# Side-chain replacements in a minibinder against a GCN5-like N-acetyltransferase

The target was a GCN5-like N-acetyltransferase from Fictibacillus.

Target sequence: MFYLQIDDEISLKLLEKKEAPLFFQMTEQSRDHLRQWLGWVDYTRTLKDSKQFIKAALQKYEEMSDVVTLVWYRGTPAGSLALYDIKWNNYSASIGYWLVKGLEGNGIMSRACSGLISYAFSSLQLNRLELRAALGNKKSRAIAERLGFTNEGTLQQGEWLYDHFTDVVLYRMLAEEWKH

Starting binder sequence: SARELLELLEEKPIRRGMLIVVHEAVKSDDPETRAKARVVRRYLMGEPLDEMSDADRELFFSGLPDFIREAERR

In silico complex, binder last:
């Protein structure tokens, strides 16, 4: 199964069926702050919903379209980081992530993303990585900007978020720009 | 030899073509092709061969020549 050692504190492991209780607990601990920007949170109400999500994610992994991981920080689950919508004919994919509340300020997600980006450009031979963040999601946008992603524009009303549309910033990284 | 096949697979043009070919092959209507593609996919996605079963390693090497040949056409 997929595993990537990022550094001495951080690793990425494929999200598997056995982690469904843990994944649900991470969501419950973080629900209020995650739902501010993530439209799936209110629809993950039970352990069964987390099991269904993991089943679908593993199906996409088998098809080579997604790699959904848990981020482990010093042996503790810290969040989720995914490479998704891999377009093999276009050598492109998207990155998505979220962090468990209370683990901010340790550079966890920036370090995890840096390692996943290097894996995507080297091991998967991709050329373009995209990252979408709501316009008002300053924390997620700061990660993209620190990693050197280029802002390609704002997708006006690009996402439906429970009861309203939100504008979405499209960030991208090209393999030739990645110097890590 | 097995060593020579692994070295060829790690050349960038071959590796890129293999990822595309294997992505197509995991969806093949032929069960034997699907089974071979799934094991080669595990390797390409980063699973070490020494962590695979003997049966999976045999399936991996049995699939490589045809997949590499197809990848070279890309």

All structures and binding outcomes here were computational estimates, and none was measured.

## 1. Serine in place of Asp50

The first candidate changed Asp50, a binder loop residue with no lasting contact with the target. On a quick pass, the replacement seemed neutral for predicted binding. Ser50 also stayed clear of the target, so the lost charge probably mattered little to the interface. The starting design remained the incumbent.

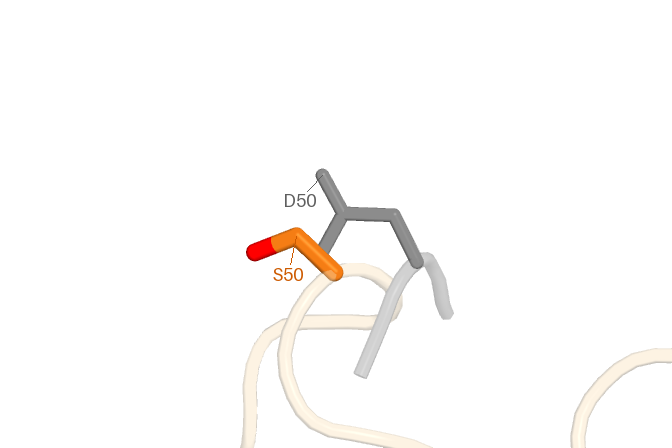
Serine (orange) in place of binder Asp50 (gray), with no target residue (blue in close-ups) near enough to draw. Dashes in these pictures mark polar contacts in a single prediction; the text follows the consensus of the predictions, so the two can differ.

## 2. Tyrosine in place of Arg41

Arg41, in binder helix 3, lay against target Glu62 and Met64, forming a salt bridge with Glu62 and a hydrogen bond to its backbone. The predicted effect of tyrosine on binding was favorable, and this candidate became the incumbent.

Tyr41 gave up those polar links and rested against target Tyr61 and Met64. Binder Ile20 also reached target Trp88, while binder Val22 and Val26 met target Met64. This largely hydrophobic patch apparently gained more from an aromatic ring, and the packing around it, than from a salt bridge.

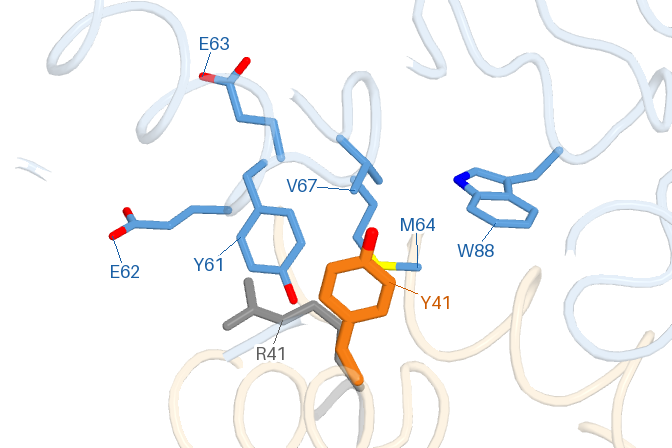
Tyrosine in place of binder Arg41, with target Tyr61, Glu62, Met64 and Trp88.

## 3. Tyrosine in place of Arg15, leucine in place of Glu47

Binder Arg15, in helix 2, touched target Ser123 and hydrogen-bonded to its backbone. Glu47, in a binder loop, bonded to the backbone of target Met1. When both replacements were introduced, the modelled complex was weaker, and neither was kept.

Tyr15 still touched target Ser123, but Leu47 only grazed Met1, and both hydrogen bonds were gone. Their loss may have outweighed a new salt bridge between binder Arg42 and target Glu62, though the cost of each replacement could not be separated.

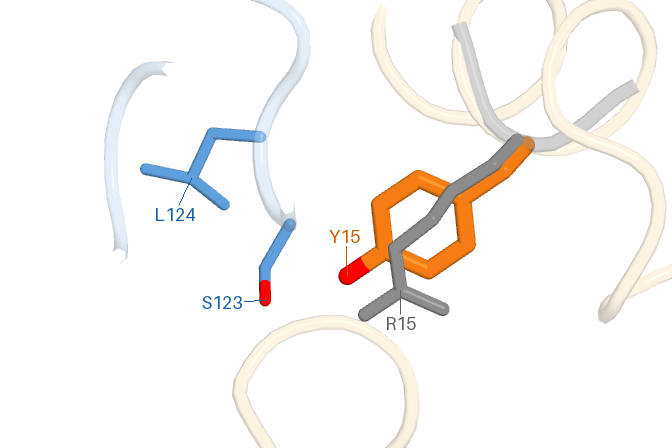
Tyrosine in place of binder Arg15, with target Ser123 and Leu124.

## 4. Arginine in place of His23, tyrosine in place of Leu44

His23, in binder helix 2, sat against target Met64 and Trp88, while Leu44, in helix 3, brushed target Tyr119. At first look, the pair seemed to hurt predicted binding severely, and the incumbent stood.

No reliable bound arrangement emerged, so there were no new contacts to read. A long, charged arginine may have fitted poorly where a compact ring had lain, but the tyrosine could also have contributed.

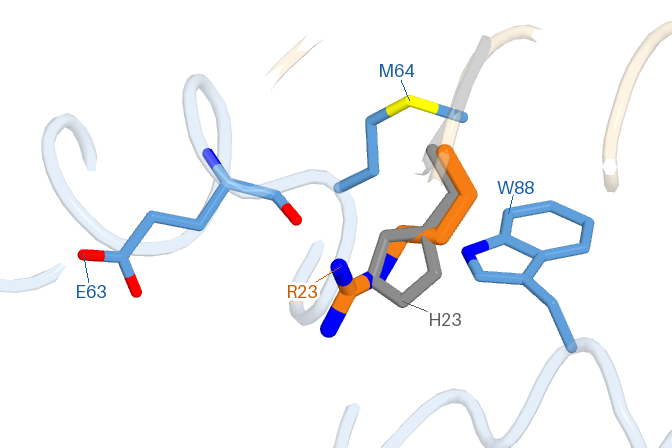
Arginine in place of binder His23, with target Glu63, Met64 and Trp88.

## 5. Tryptophan in place of Arg16

Arg16, in binder helix 2, ran along target Tyr91 and Gln125 and hydrogen-bonded to the Gln125 backbone. The computed effect of tryptophan on binding was detrimental, so arginine stayed.

Trp16 retained only the packing against target Gln125. Binder Lys12 also lost Gln125, and binder Arg15 lost its hold on target Ser123. The broad, rigid ring probably could not reproduce arginine's flexible reach and polar tip, and it appeared to unsettle its neighbors.

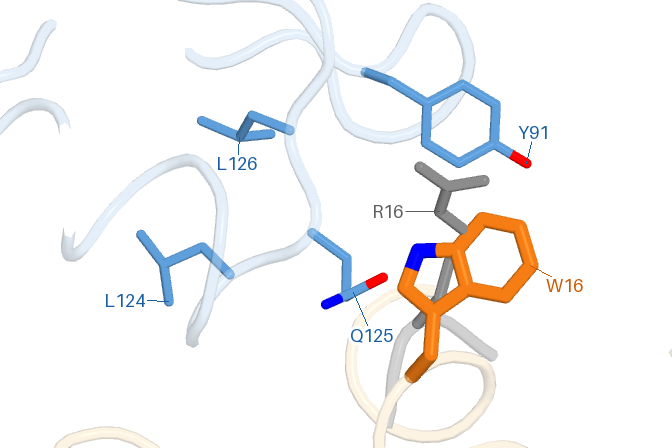
Tryptophan in place of binder Arg16, with target Tyr91, Leu124, Gln125 and Leu126.

## 6. Tyrosine in place of Met45

Met45, in binder helix 3, nestled against target Phe2 and Leu124, and its backbone hydrogen-bonded to target Tyr119. With tyrosine introduced, the predicted complex was weaker, and the candidate was dropped.

Tyr45 kept the backbone bond and target Leu124, but traded Phe2 for Tyr61, Val67 and Trp88. Binder Tyr41 gained contact with target Glu62 and a bond to the Tyr61 backbone. These wider contacts did not explain the decline, although a rigid ring may have fitted less comfortably than pliable methionine.

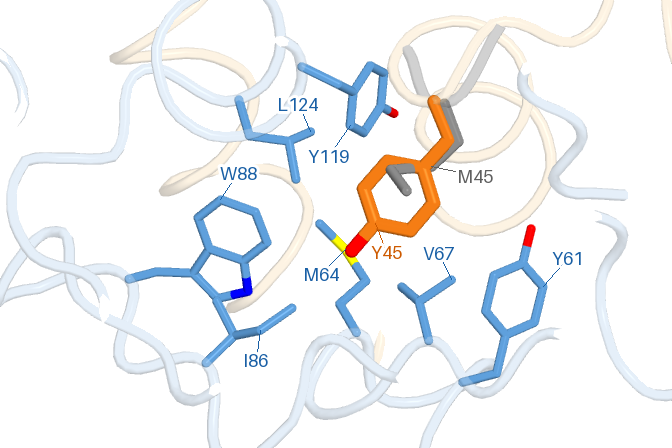
Tyrosine in place of binder Met45, with target Tyr61, Val67, Trp88, Tyr119 and Leu124.

## 7. Aspartate in place of Met45

This candidate changed the same binder methionine, which contacted target Phe2, Leu124 and Tyr119. A quick pass suggested that aspartate hurt predicted binding greatly, and methionine was retained.

The binder could not be placed on the target with confidence. Aspartate was probably too short to fill this hydrophobic site, and burying its charge would have meant a costly loss of surrounding water.

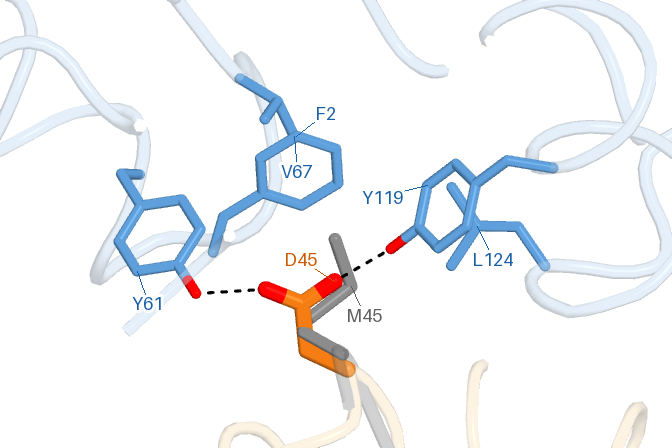
Aspartate in place of binder Met45, with target Phe2, Val67, Tyr119 and Leu124.

## 8. Glycine in place of Ile20, phenylalanine in place of Tyr41

Ile20, in binder helix 2, touched target Trp88 and Tyr91, and Tyr41, in helix 3, touched target Tyr61 and Met64. The pair's expected effect on binding was neutral, leaving the incumbent unchanged.

Gly20 made no persistent contact, Phe41 kept the tyrosine's partners, and binder Met45 added packing against target Val67 and Tyr119. The isoleucine side chain and tyrosine hydroxyl thus looked dispensable, unless opposing effects had cancelled.

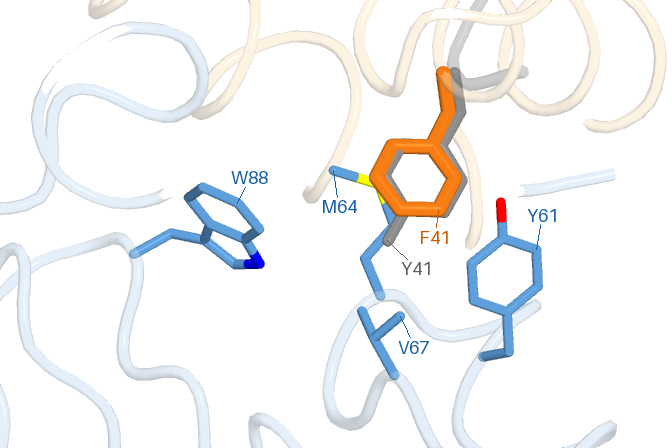
Phenylalanine in place of binder Tyr41, with target Tyr61, Met64, Val67 and Trp88.

## 9. Phenylalanine in place of Leu19, glutamine in place of Glu72

Leu19, in binder helix 2, leaned on target Trp88 and Leu124, whereas Glu72, in helix 4, had no regular target partner. When both replacements were made, the modelled complex was tighter, and both passed into the new incumbent.

Phe19 kept the same partners, and binder Ile20 gained target Asn89. Gln72 remained out of contact. Fuller packing by the larger, nonpolar ring was the likelier explanation, though neither replacement was tested alone.

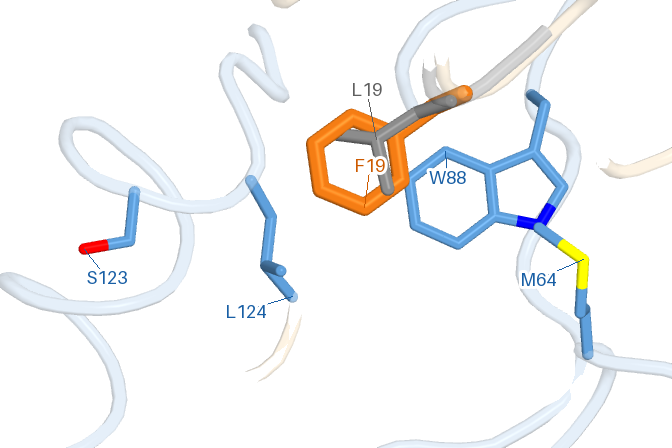
Phenylalanine in place of binder Leu19, with target Met64, Trp88, Ser123 and Leu124.

## 10. Phenylalanine in place of Val26, tyrosine in place of Leu44

Val26, in binder helix 2, contacted target Met64, and Leu44, in helix 3, skimmed target Tyr119. On a quick reading, these replacements seemed to hurt computed binding, and both were discarded.

Neither ring found a new partner. Binder Tyr41 gained a bond to the target Tyr61 backbone, but binder Ile20 lost target Asn89, and binder Met45 lost target Phe2 and its bond to Tyr119. The combined bulk may have shifted the binder away from those contacts.

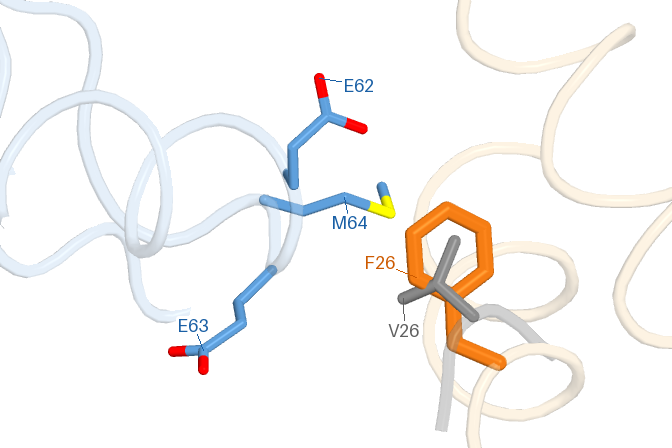
Phenylalanine in place of binder Val26, with target Glu62, Glu63 and Met64.

## 11. Valine in place of Arg16, isoleucine in place of His23

In binder helix 2, Arg16 engaged target Tyr91 and Gln125, and His23 lay against target Met64 and Trp88. The predicted effect of the pair on binding was strongly detrimental, so the incumbent held.

No dependable model of the complex resulted, leaving the cause uncertain. Both new side chains lacked hydrogen-bonding groups and were branched close to the backbone, a shape that may have suited the helix and its packing poorly.

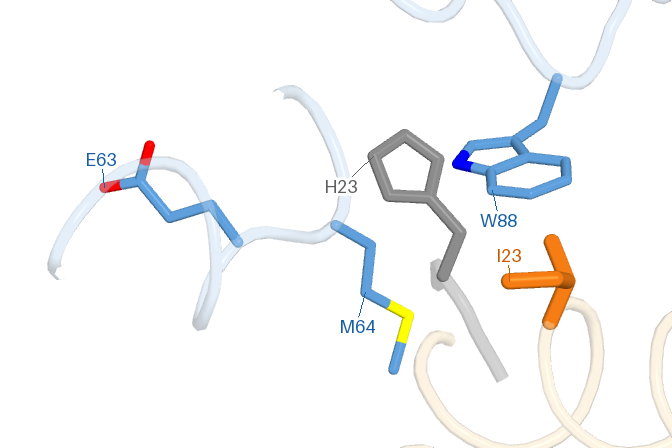
Isoleucine in place of binder His23, with target Glu63, Met64 and Trp88.

## 12. Lysine in place of Arg16, tyrosine in place of Phe19

Binder Arg16 touched target Tyr91 and Gln125 and bonded to the latter's backbone. One turn along helix 2, Phe19 met target Trp88 and Leu124. With both replacements introduced, the computed complex was weaker, and neither was carried forward.

Lys16 kept the packing but lost the hydrogen bond. Tyr19 added contact with target Ser123 and bonded to its backbone, while binder Arg15 lost its own bond there. The hydroxyl may have competed with Arg15, and lysine may have lacked arginine's bonding geometry.

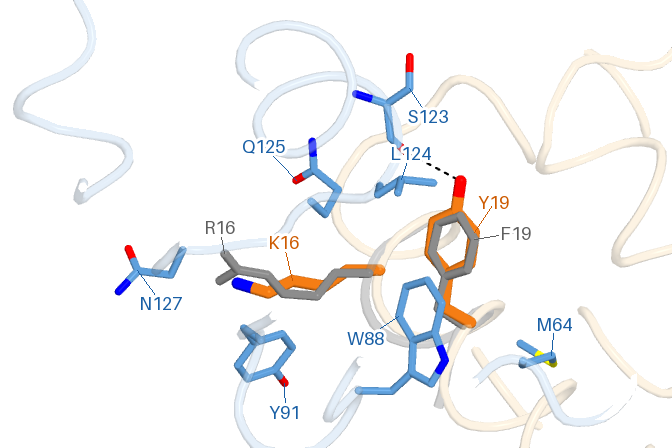
Lysine and tyrosine in place of binder Arg16 and Phe19, with target Trp88, Tyr91, Ser123, Leu124 and Gln125.

## 13. Phenylalanine in place of Met45, glutamate in place of Arg73

Met45, in binder helix 3, contacted target Phe2, Leu124 and Tyr119, while Arg73, in helix 4, had no stable target contact. At first pass, the pair seemed to hurt predicted binding and was set aside.

Phe45 kept methionine's contacts and added target Val67 and Trp88, and binder Tyr41 bonded to the target Tyr61 backbone. The resemblance to candidate 6 suggested that a ring fitted poorly at position 45, although the charge reversal could not be excluded as a cause.

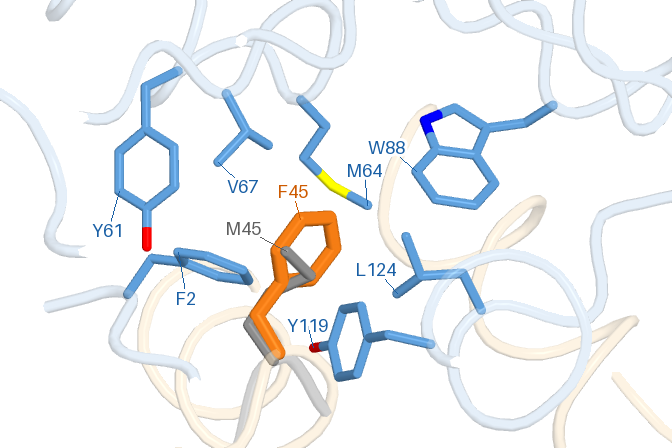
Phenylalanine in place of binder Met45, with target Phe2, Val67, Trp88, Tyr119 and Leu124.

## 14. Threonine in place of Val26, phenylalanine in place of Tyr41

Binder Val26, in helix 2, and Tyr41, in helix 3, both touched target Met64, with Tyr41 also meeting target Tyr61. The modelled effect on binding was neutral, and the incumbent stayed.

Both new residues preserved those contacts, although binder Ile20 slipped off target Asn89. Threonine's valine-like shape probably sufficed, and the ring at position 41 again seemed to matter more than its hydroxyl.

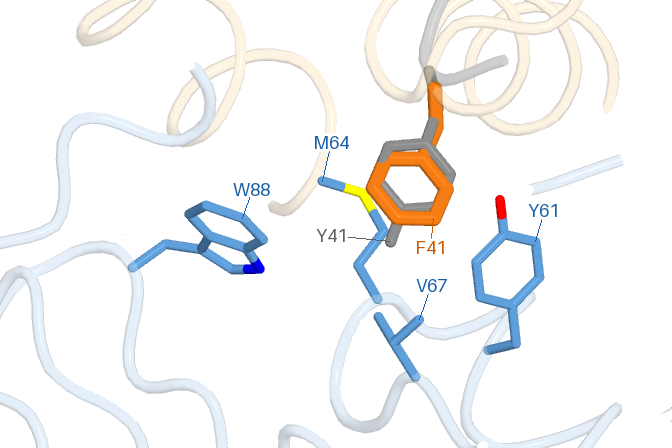
Phenylalanine in place of binder Tyr41, beside target Tyr61, Met64, Val67 and Trp88.

## 15. Proline in place of Lys12, leucine in place of Val22

In binder helix 2, Lys12 rested on target Gln125 and Val22 on target Met64. When the two replacements were introduced, the predicted complex was tighter, making this candidate the incumbent.

Pro12 scarcely reached target Gln125, and Leu22 stayed on Met64. Binder Arg16 moved its hydrogen bond from the backbone of target Gln125 to its side chain, and binder Val26 gained target Glu63. Leucine may have covered Met64 better, or proline may have steadied the start of the helix, but neither effect was isolated.

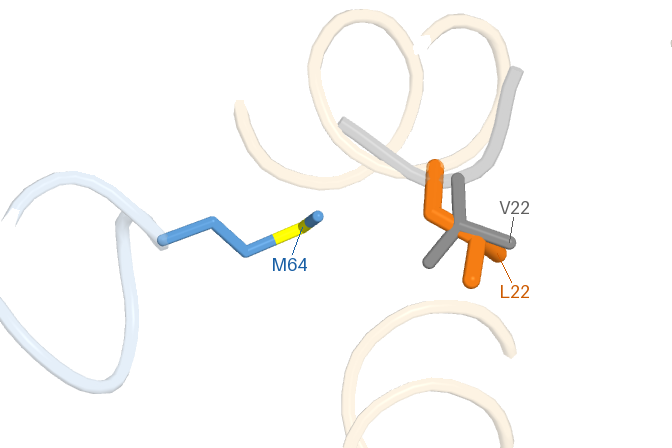
Leucine in place of binder Val22, with target Met64.

## The final design and what the predictions favored

Candidate 15 was the best overall, with a confidently modelled interface and far better predicted binding than the start. It carried the replacements Pro12, Phe19, Leu22, Tyr41 and Gln72.

Final binder sequence: SARELLELLEEPPIRRGMFIVLHEAVKSDDPETRAKARVVYRYLMGEPLDEMSDADRELFFSGLPDFIREAQRR

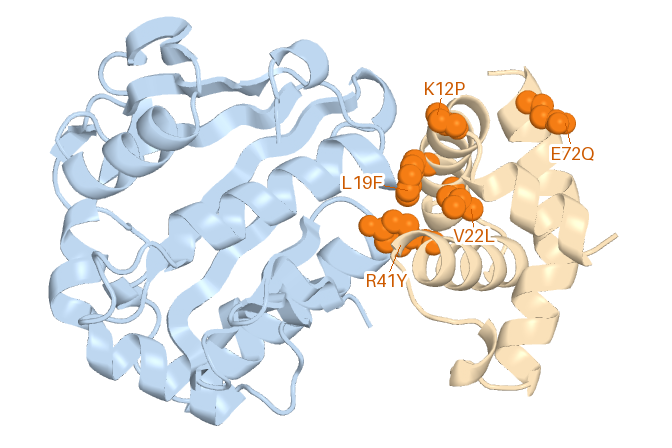
The final complex, with the target pale blue, the binder pale orange and side chains that differ from the start as orange spheres.

The predictions favored a largely hydrophobic face on binder helices 2 and 3. The clearest preferences were an aromatic ring at position 41, against target Tyr61 and Met64, and flexible methionine at 45, against target Phe2 and Leu124. Paired replacements gave less direct support for phenylalanine at 19, against target Trp88 and Leu124, and for leucine at 22, histidine at 23 and a small side chain at 26 around target Met64. Binder Ile20 touched the target but seemed less essential.

Around that face, the predictions favored keeping the hydrogen bonds from binder Arg15, Arg16 and Glu47 to target Ser123, Gln125 and Met1, respectively. They argued against aspartate or aromatic rings at 45 and tryptophan at 16 and, more tentatively, against a hydroxyl at 19, replacing His23, or adding bulk at 26 and 44 together. Fit appeared to matter more than reaching additional target residues.